The starting design is a 114-residue nanobody (VHH) paired with a JAB domain-containing protein from Paracoccaceae. It has no well-defined placement on this target, so its contacts cannot be assigned. All structures and outcomes here are computed, and none has been confirmed by experiment.

Target sequence: MAHRETEQFRILFLDRKNVLIADEEQSKGTVDHVPVYPREVVKQALELNASALILVHNHPSGDPTPSEADITITHQIAHALTVMGITLHDHLIIGKSRELSFRAEGLI

Starting nanobody: QVQLVESGGGLVQAEGSLRLSCLVSGDTNGAIIMGWYRQAPGKQREFVARIIAGSIIQYADSVRGRFTISKDNSKKTLYLQMGSLQPEDTAVYYCRLKSIDDYWGQGTQVTVSS

Structure prediction before any mutation:
Amino acid sequence: MAHRETEQFRILFLDRKNVLIADEEQSKGTVDHVPVYPREVVKQALELNASALILVHNHPSGDPTPSEADITITHQIAHALTVMGITLHDHLIIGKSRELSFRAEGLI
Amino acid sequence: QVQLVESGGGLVQAEGSLRLSCLVSGDTNGAIIMGWYRQAPGKQREFVARIIAGSIIQYADSVRGRFTISKDNSKKTLYLQMGSLQPEDTAVYYCRLKSIDDYWGQGTQVTVSS
């Protein structure tokens, strides 16, 4: 099992006290594509009355370095959530034995 | 503020077993990663085992099949069951909780004698 071939994207939805109210897997895609749409993320957050979100996804390569696409989608989601008064706390990219935090790296 | 307190370390003979515990106190809401790391003298800290998003379990290749990570939410405790211990498993073992912030315990010594 040299490589994982499937990307997973998960969203942790939190209330105002940062209590987890839902943990949703959004989709499974191919190695190079997991479609995540900001309007669907916002829709889910509003339906759940979430106050904050944390994004989590894996890189099948095992390297947690974000792609340009990862950065772009994260920025779009963060902007949309901000307009709605919802906080994007962080986005974690999970590698094989390491992870990267967007917040720790200053990317959000 | 989150505090992590490890226990269960000690001296054990090769092929023996130990169970490490990590008591988590404080506000742990939004925890993303709960895991164990270890650091042998003169080496960098290395990943051992973790639970991601409460359900996804990963192990370092060196411990797969010998160690088992688990948690008990009612006791707010993360466990590492270590079996078939070898001298190269000798290290200080650290508990980690990553939420919005990154929290580490102070570590517990595990020494495996030949």

Residues are numbered sequentially along each chain, without an antibody numbering scheme.

Asp27Leu/Asn29Leu/Arg50Lys makes two polar CDR1 residues hydrophobic and exchanges one positive side chain for another in CDR2. Its predicted binding is weaker than that of the starting design, which remains the current lead. The placement is still uncertain, and no single replacement can be blamed.

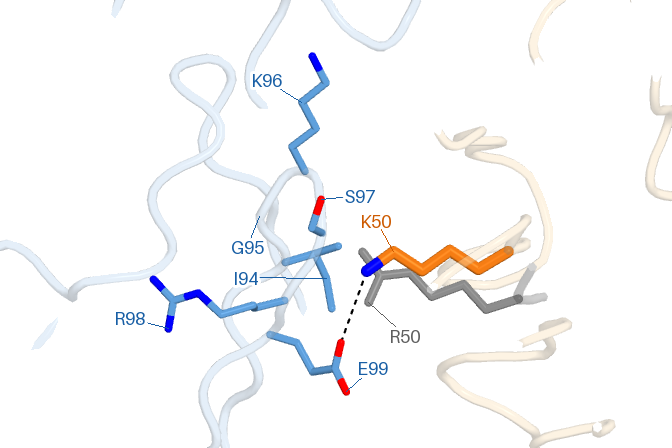
Arg50Lys beside target Ile94 to Glu99, with the old side chain gray, the new one orange and target residues blue. Only one of the repeated predictions is pictured each time, with dashes for its possible hydrogen bonds; only those that persist from model to model count as bonds in the text.

Asn29Ile alone puts a branched hydrocarbon in place of a CDR1 amide. The variant probably binds worse, by prediction. It has no reliable contacts to explain why.

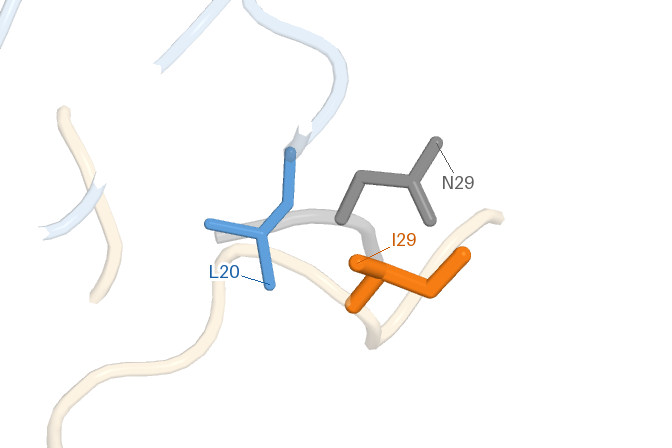
Asn29Ile near target Leu20, with the old binder laid onto the new pose.

Ile32Leu moves the branch point of a hydrophobic CDR1 side chain. Against the current lead, it likely loses on modelled binding. Shape may matter here, since size is unchanged, but the pose remains unresolved.

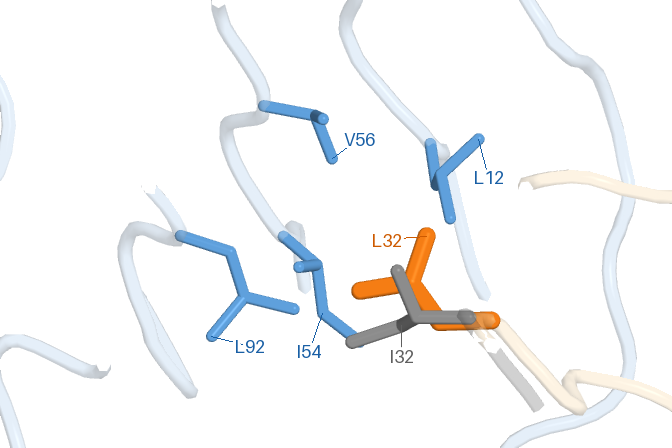
Ile32Leu among target Leu12, Ile54, Val56 and Leu92.

Arg50Thr trades a long, positive CDR2 side chain for a short, neutral one. The prediction: likely a poorer binder than the current lead. Lost reach or charge is a possible cause, with no settled pose to check it against.

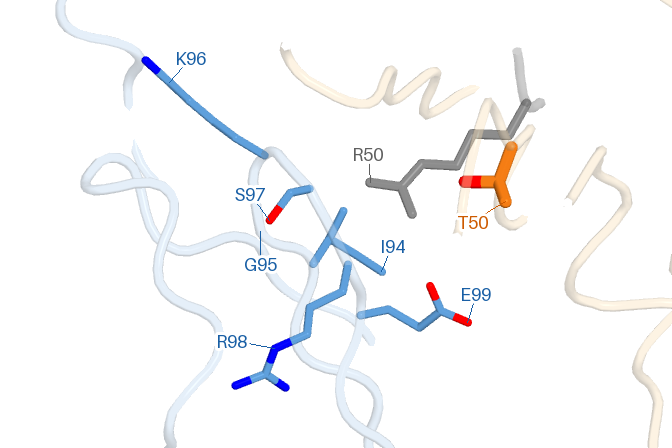
Arg50Thr beside target Ile94 to Glu99.

Ile52Val shortens a CDR2 side chain by one carbon. Computed binding is stronger, and the variant becomes the current lead. The nanobody now takes a defined position against the target's strands and adjoining loops, with Val52 resting on target Ile94. The smaller side chain may let the surfaces fit together while keeping the contact hydrophobic.

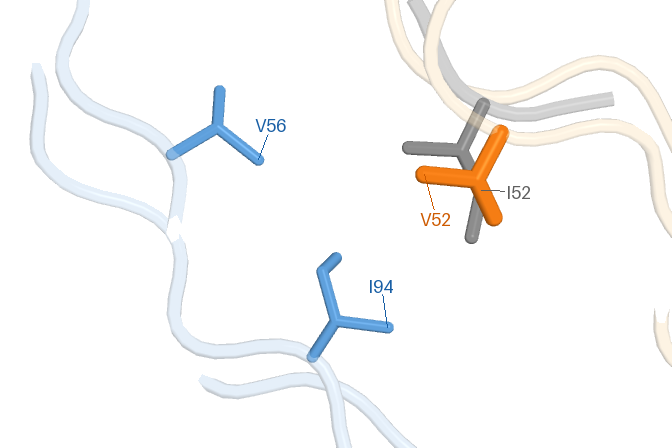
Ile52Val with target Val56 and Ile94.

Ile100Tyr alters a CDR3 residue that lies against target Leu14, Asn18 and His89. The variant is expected to bind worse. The defined placement disappears, perhaps because the bulky ring cannot fit where isoleucine does.

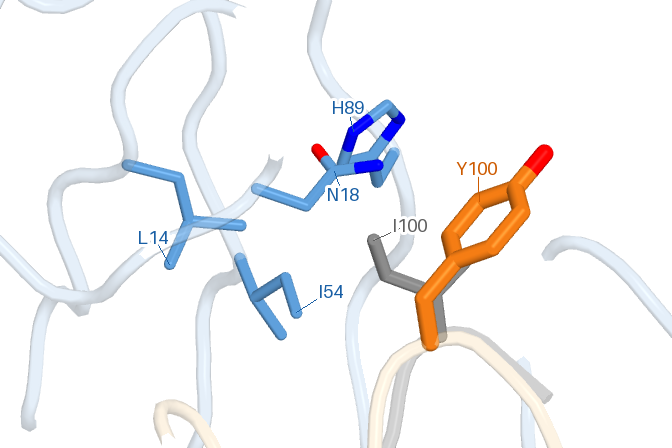
Ile100Tyr with target Leu14, Asn18, Ile54 and His89.

Asn29Asp/Ile33Tyr/Ile100Val changes three contacting residues: Asn29 touches target Leu20, Ile33 in CDR1 touches target Glu99, and Ile100 meets target Leu14, Asn18 and His89. Against the current lead, it likely loses heavily on predicted binding. No reliable pose survives. Added charge, crowding near target Glu99 and reduced CDR3 packing could each contribute.

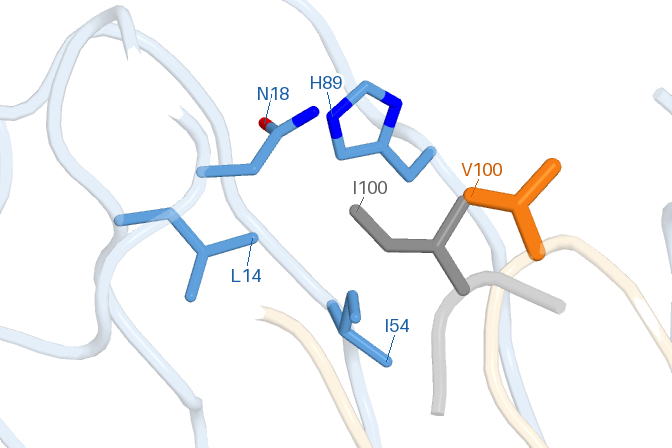
Ile100Val with target Leu14, Asn18, Ile54 and His89.

Arg96Phe puts an aromatic ring in place of a CDR3 arginine that forms a salt bridge with target Glu99. The computed result: likely a far poorer binder. Its placement becomes uncertain, plausibly because phenylalanine cannot pair with the carboxylate.

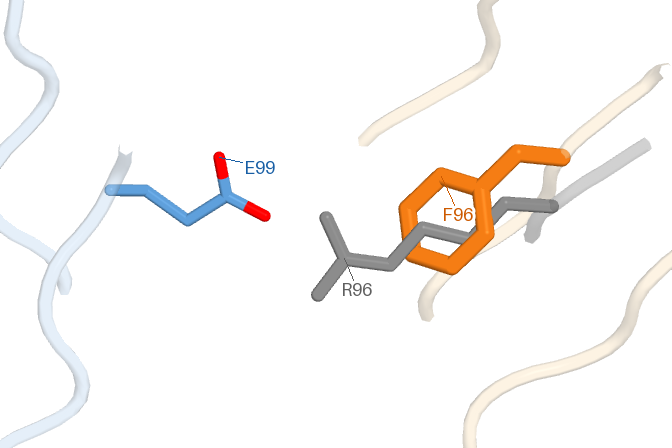
Arg96Phe beside target Glu99.

Asn29Phe/Arg50Gln replaces the asparagine on target Leu20 and an arginine that both pairs with target Glu99 and hydrogen-bonds to the backbone of target Gly95 and Arg98. Modelled binding is far weaker than that of the current lead. The pose is again unresolved. Shorter, neutral glutamine probably cannot sustain the arginine's network, though the phenylalanine may also contribute.

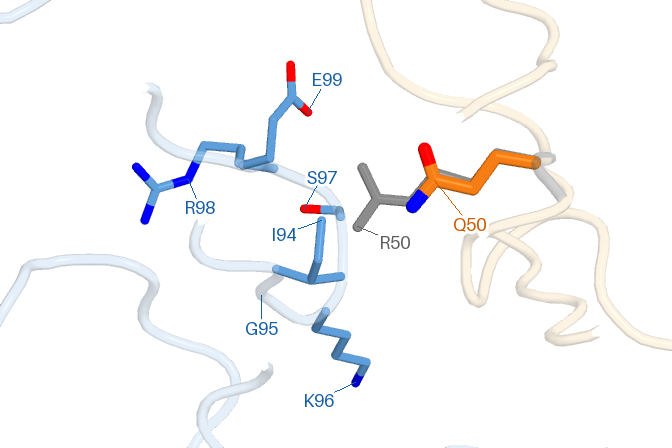
Arg50Gln beside target Ile94 to Glu99, with the variant laid onto the earlier design's pose.

Arg96Leu gives the CDR3 partner of target Glu99 an aliphatic side chain. The variant probably binds much worse, as modelled. Like the phenylalanine variant, it has no dependable placement, which suggests that hydrophobic bulk of either shape cannot substitute for the salt bridge.

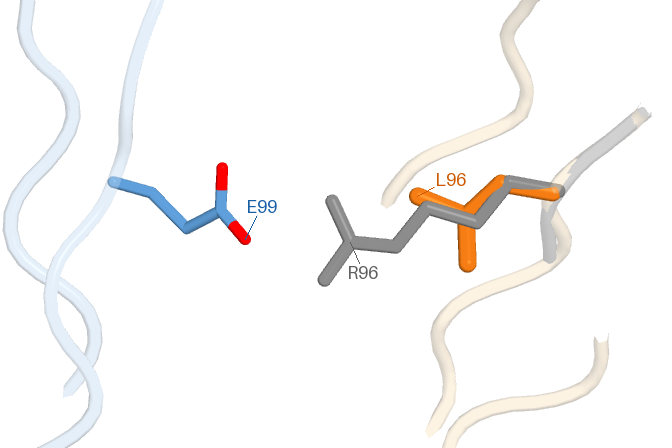
Arg96Leu beside target Glu99, with the variant laid onto the earlier design's pose.

Gly30Pro changes a CDR1 glycine that only grazes target Leu12 and Leu20. It likely wins on predicted binding and becomes the current lead. Pro30 sits against target Leu14 and binder Asn29 gains contact with target Val19, while binder Ile32 loses contact with target Val56. Proline may help by stiffening the loop and offering a nonpolar ring to a hydrophobic strand surface.

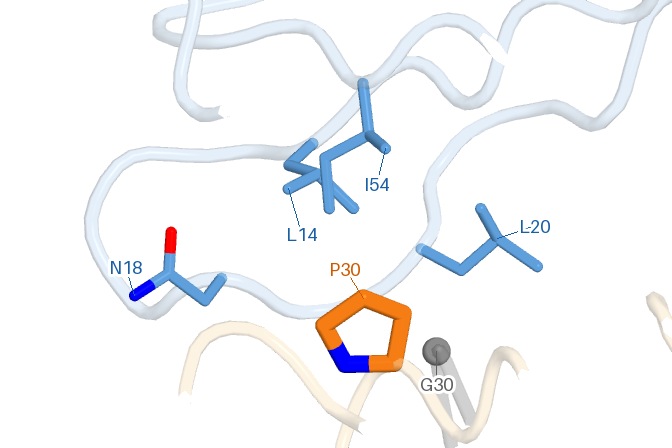
Gly30Pro with target Leu14, Asn18, Leu20 and Ile54.

Asn29Arg/Lys98Arg replaces the asparagine on target Val19 and a CDR3 lysine in marginal contact with target Asp90 and Leu92. The prediction: likely on par with the current lead, so neither replacement is kept. Arg29 touches target Asn18 and Val19, and binder Arg98 forms a salt bridge with target Asp90. Losses in CDR2 may offset these gains: Arg50 and Gln58 give up hydrogen bonds to the target backbone at Arg98 and Gly95 respectively, and Ala53 leaves target Arg10.

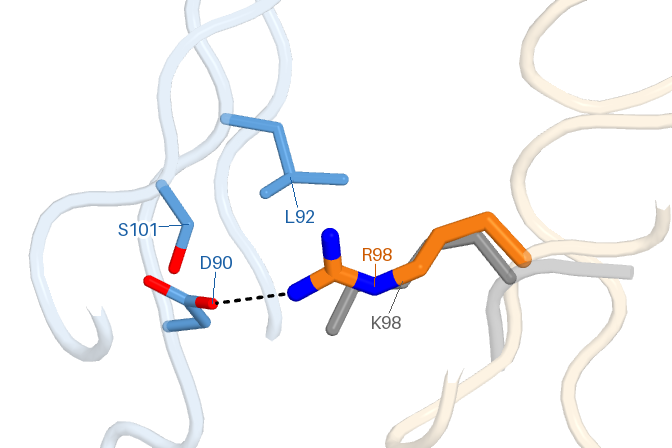
Lys98Arg with target Asp90, Leu92 and Ser101.

Gln58Asn shortens the CDR2 amide that hydrogen-bonds to the backbone of target Gly95. Its computed binding is stronger than that of the current lead, and it is carried forward. Asn58 loses that bond and only brushes target Ile94. However, binder Tyr37 gains a hydrogen bond to target Glu99, Arg50 packs against that same glutamate, and Ile56 takes over from Ala53 on target Arg10. Arg50 also loses its bond to the backbone of target Arg98. The shorter side chain may allow a favorable resettling around the glutamate.

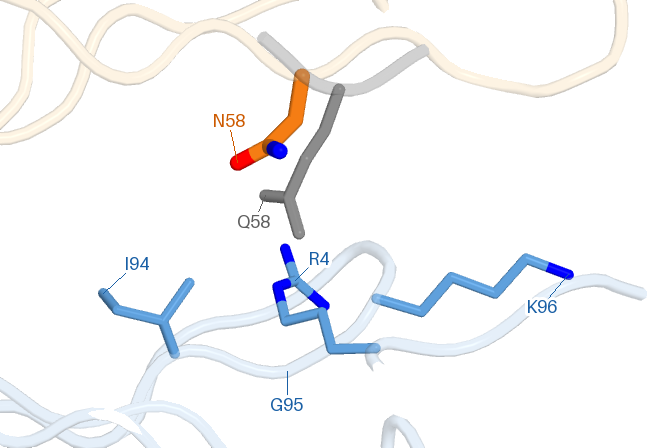
Gln58Asn with target Arg4, Ile94, Gly95 and Lys96.

Ser55Asp/Ile56Thr changes two CDR2 residues at target Arg10, which the serine skims and the isoleucine leans on. The variant is predicted to bind better and becomes the current lead. Neither new residue holds a steady target contact. Binder Ala53 gains target Leu12, while Arg50 loses its packing on target Glu99 and Lys98 loses a salt bridge to target Asp90. These contacts do not readily explain the gain.

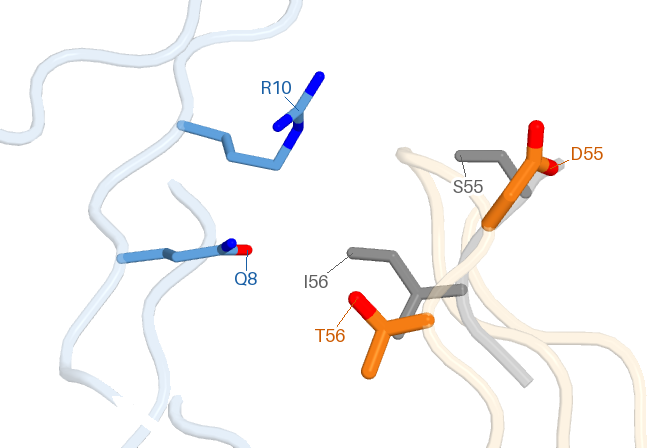
Ser55Asp/Ile56Thr near target Gln8 and Arg10.

Ile100Leu/Asp102Glu makes two conservative CDR3 replacements, where Ile100 touches target Asn18 and His89 and Asp102 has no lasting contact. Against the current lead, it likely ties on modelled binding and is not kept. Leu100 retains only target His89, and Glu102 stays free. Leucine's similar size may be why it is tolerated.

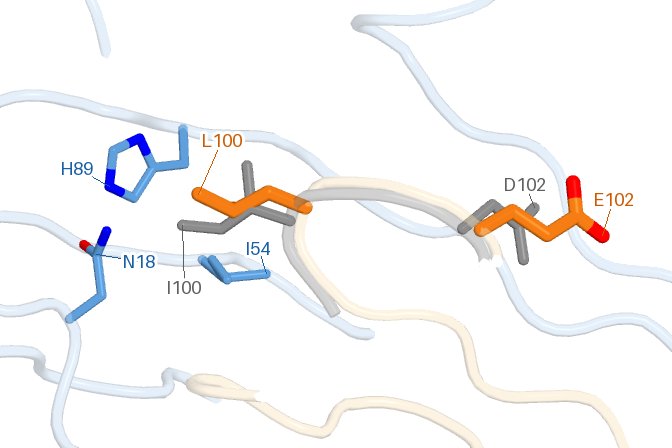
Ile100Leu/Asp102Glu with target Asn18, Ile54 and His89.

Asn29Gly/Met34Leu/Ala53Val replaces the asparagine on target Val19, a CDR1 methionine without steady target contact, and the alanine on target Leu12. The computed result: likely a better binder, and all three replacements are kept. Val53 lies against target Arg10 and Val56, Gly29 just reaches target Asn18, and Leu34 makes no steady contact. Binder Pro30 adds target Leu12, while Arg50 meets target Ser97 and regains the backbone of target Arg98. Valine may fill the strand surface better than alanine, but its effect is not isolated.

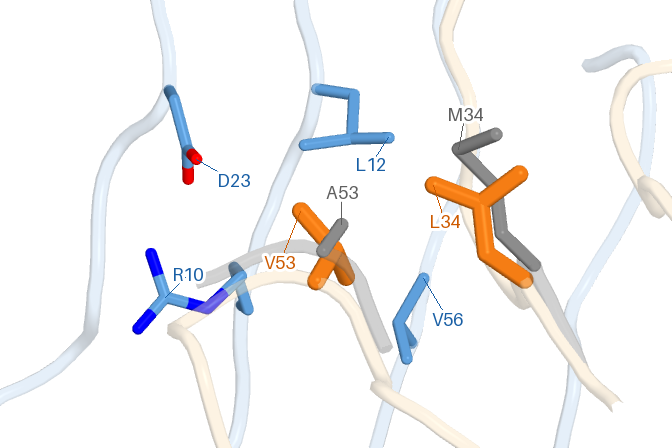
Met34Leu/Ala53Val with target Arg10, Leu12, Asp23 and Val56.

This variant is the best overall, carrying Asn29Gly/Gly30Pro/Met34Leu/Ile52Val/Ala53Val/Ser55Asp/Ile56Thr/Gln58Asn. Its predicted binding is far better than that of the starting design, and its interface is modelled with confidence.

Final nanobody: QVQLVESGGGLVQAEGSLRLSCLVSGDTGPAIILGWYRQAPGKQREFVARIVVGDTINYADSVRGRFTISKDNSKKTLYLQMGSLQPEDTAVYYCRLKSIDDYWGQGTQVTVSS

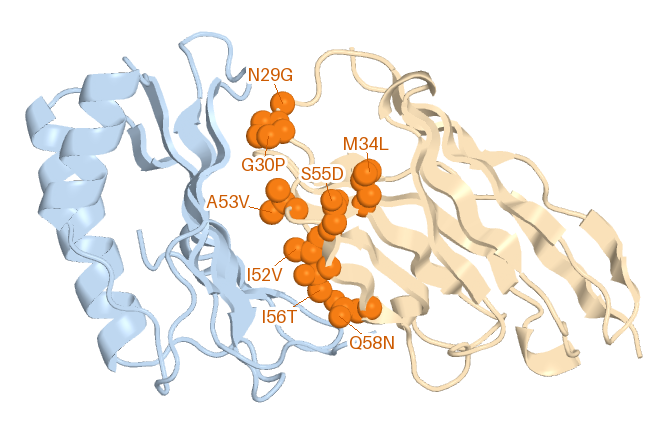
The final complex, with the target pale blue, the binder pale orange and side chains that differ from the start as orange spheres.

The predictions favor a binder that covers the target's hydrophobic strands with compact nonpolar side chains. Pro30 covers target Leu12 and Leu14, and Ile32 covers target Leu12, Ile54, Val56 and Leu92. Val52 meets target Ile94, and Val53 meets target Arg10 and Val56. From CDR3, Lys98 lies on target Leu92, and Ile100 meets target Asn18 and His89, at a position where leucine also seems acceptable.

They also favor arginines at binder positions 50 and 96, both paired with target Glu99, with Ile33 packed against that glutamate. Arg50 additionally hydrogen-bonds to the target backbone at Gly95, Lys96 and Arg98. The framework supports this loop through Phe47 on target Ser97 and a salt bridge from Asp61 to target Lys96, although binder Arg64 brings a like charge near that lysine.

The changes to avoid, by these predictions, are replacing either of the two arginines, placing tyrosine at binder position 100, and possibly altering the branching at 32. Every variant with a large hydrophobic residue at 29 also fares worse, though only isoleucine is tested alone. Short polar residues suit binder positions 55, 56 and 58, and an added salt bridge does not guarantee better predicted binding when other contacts are lost.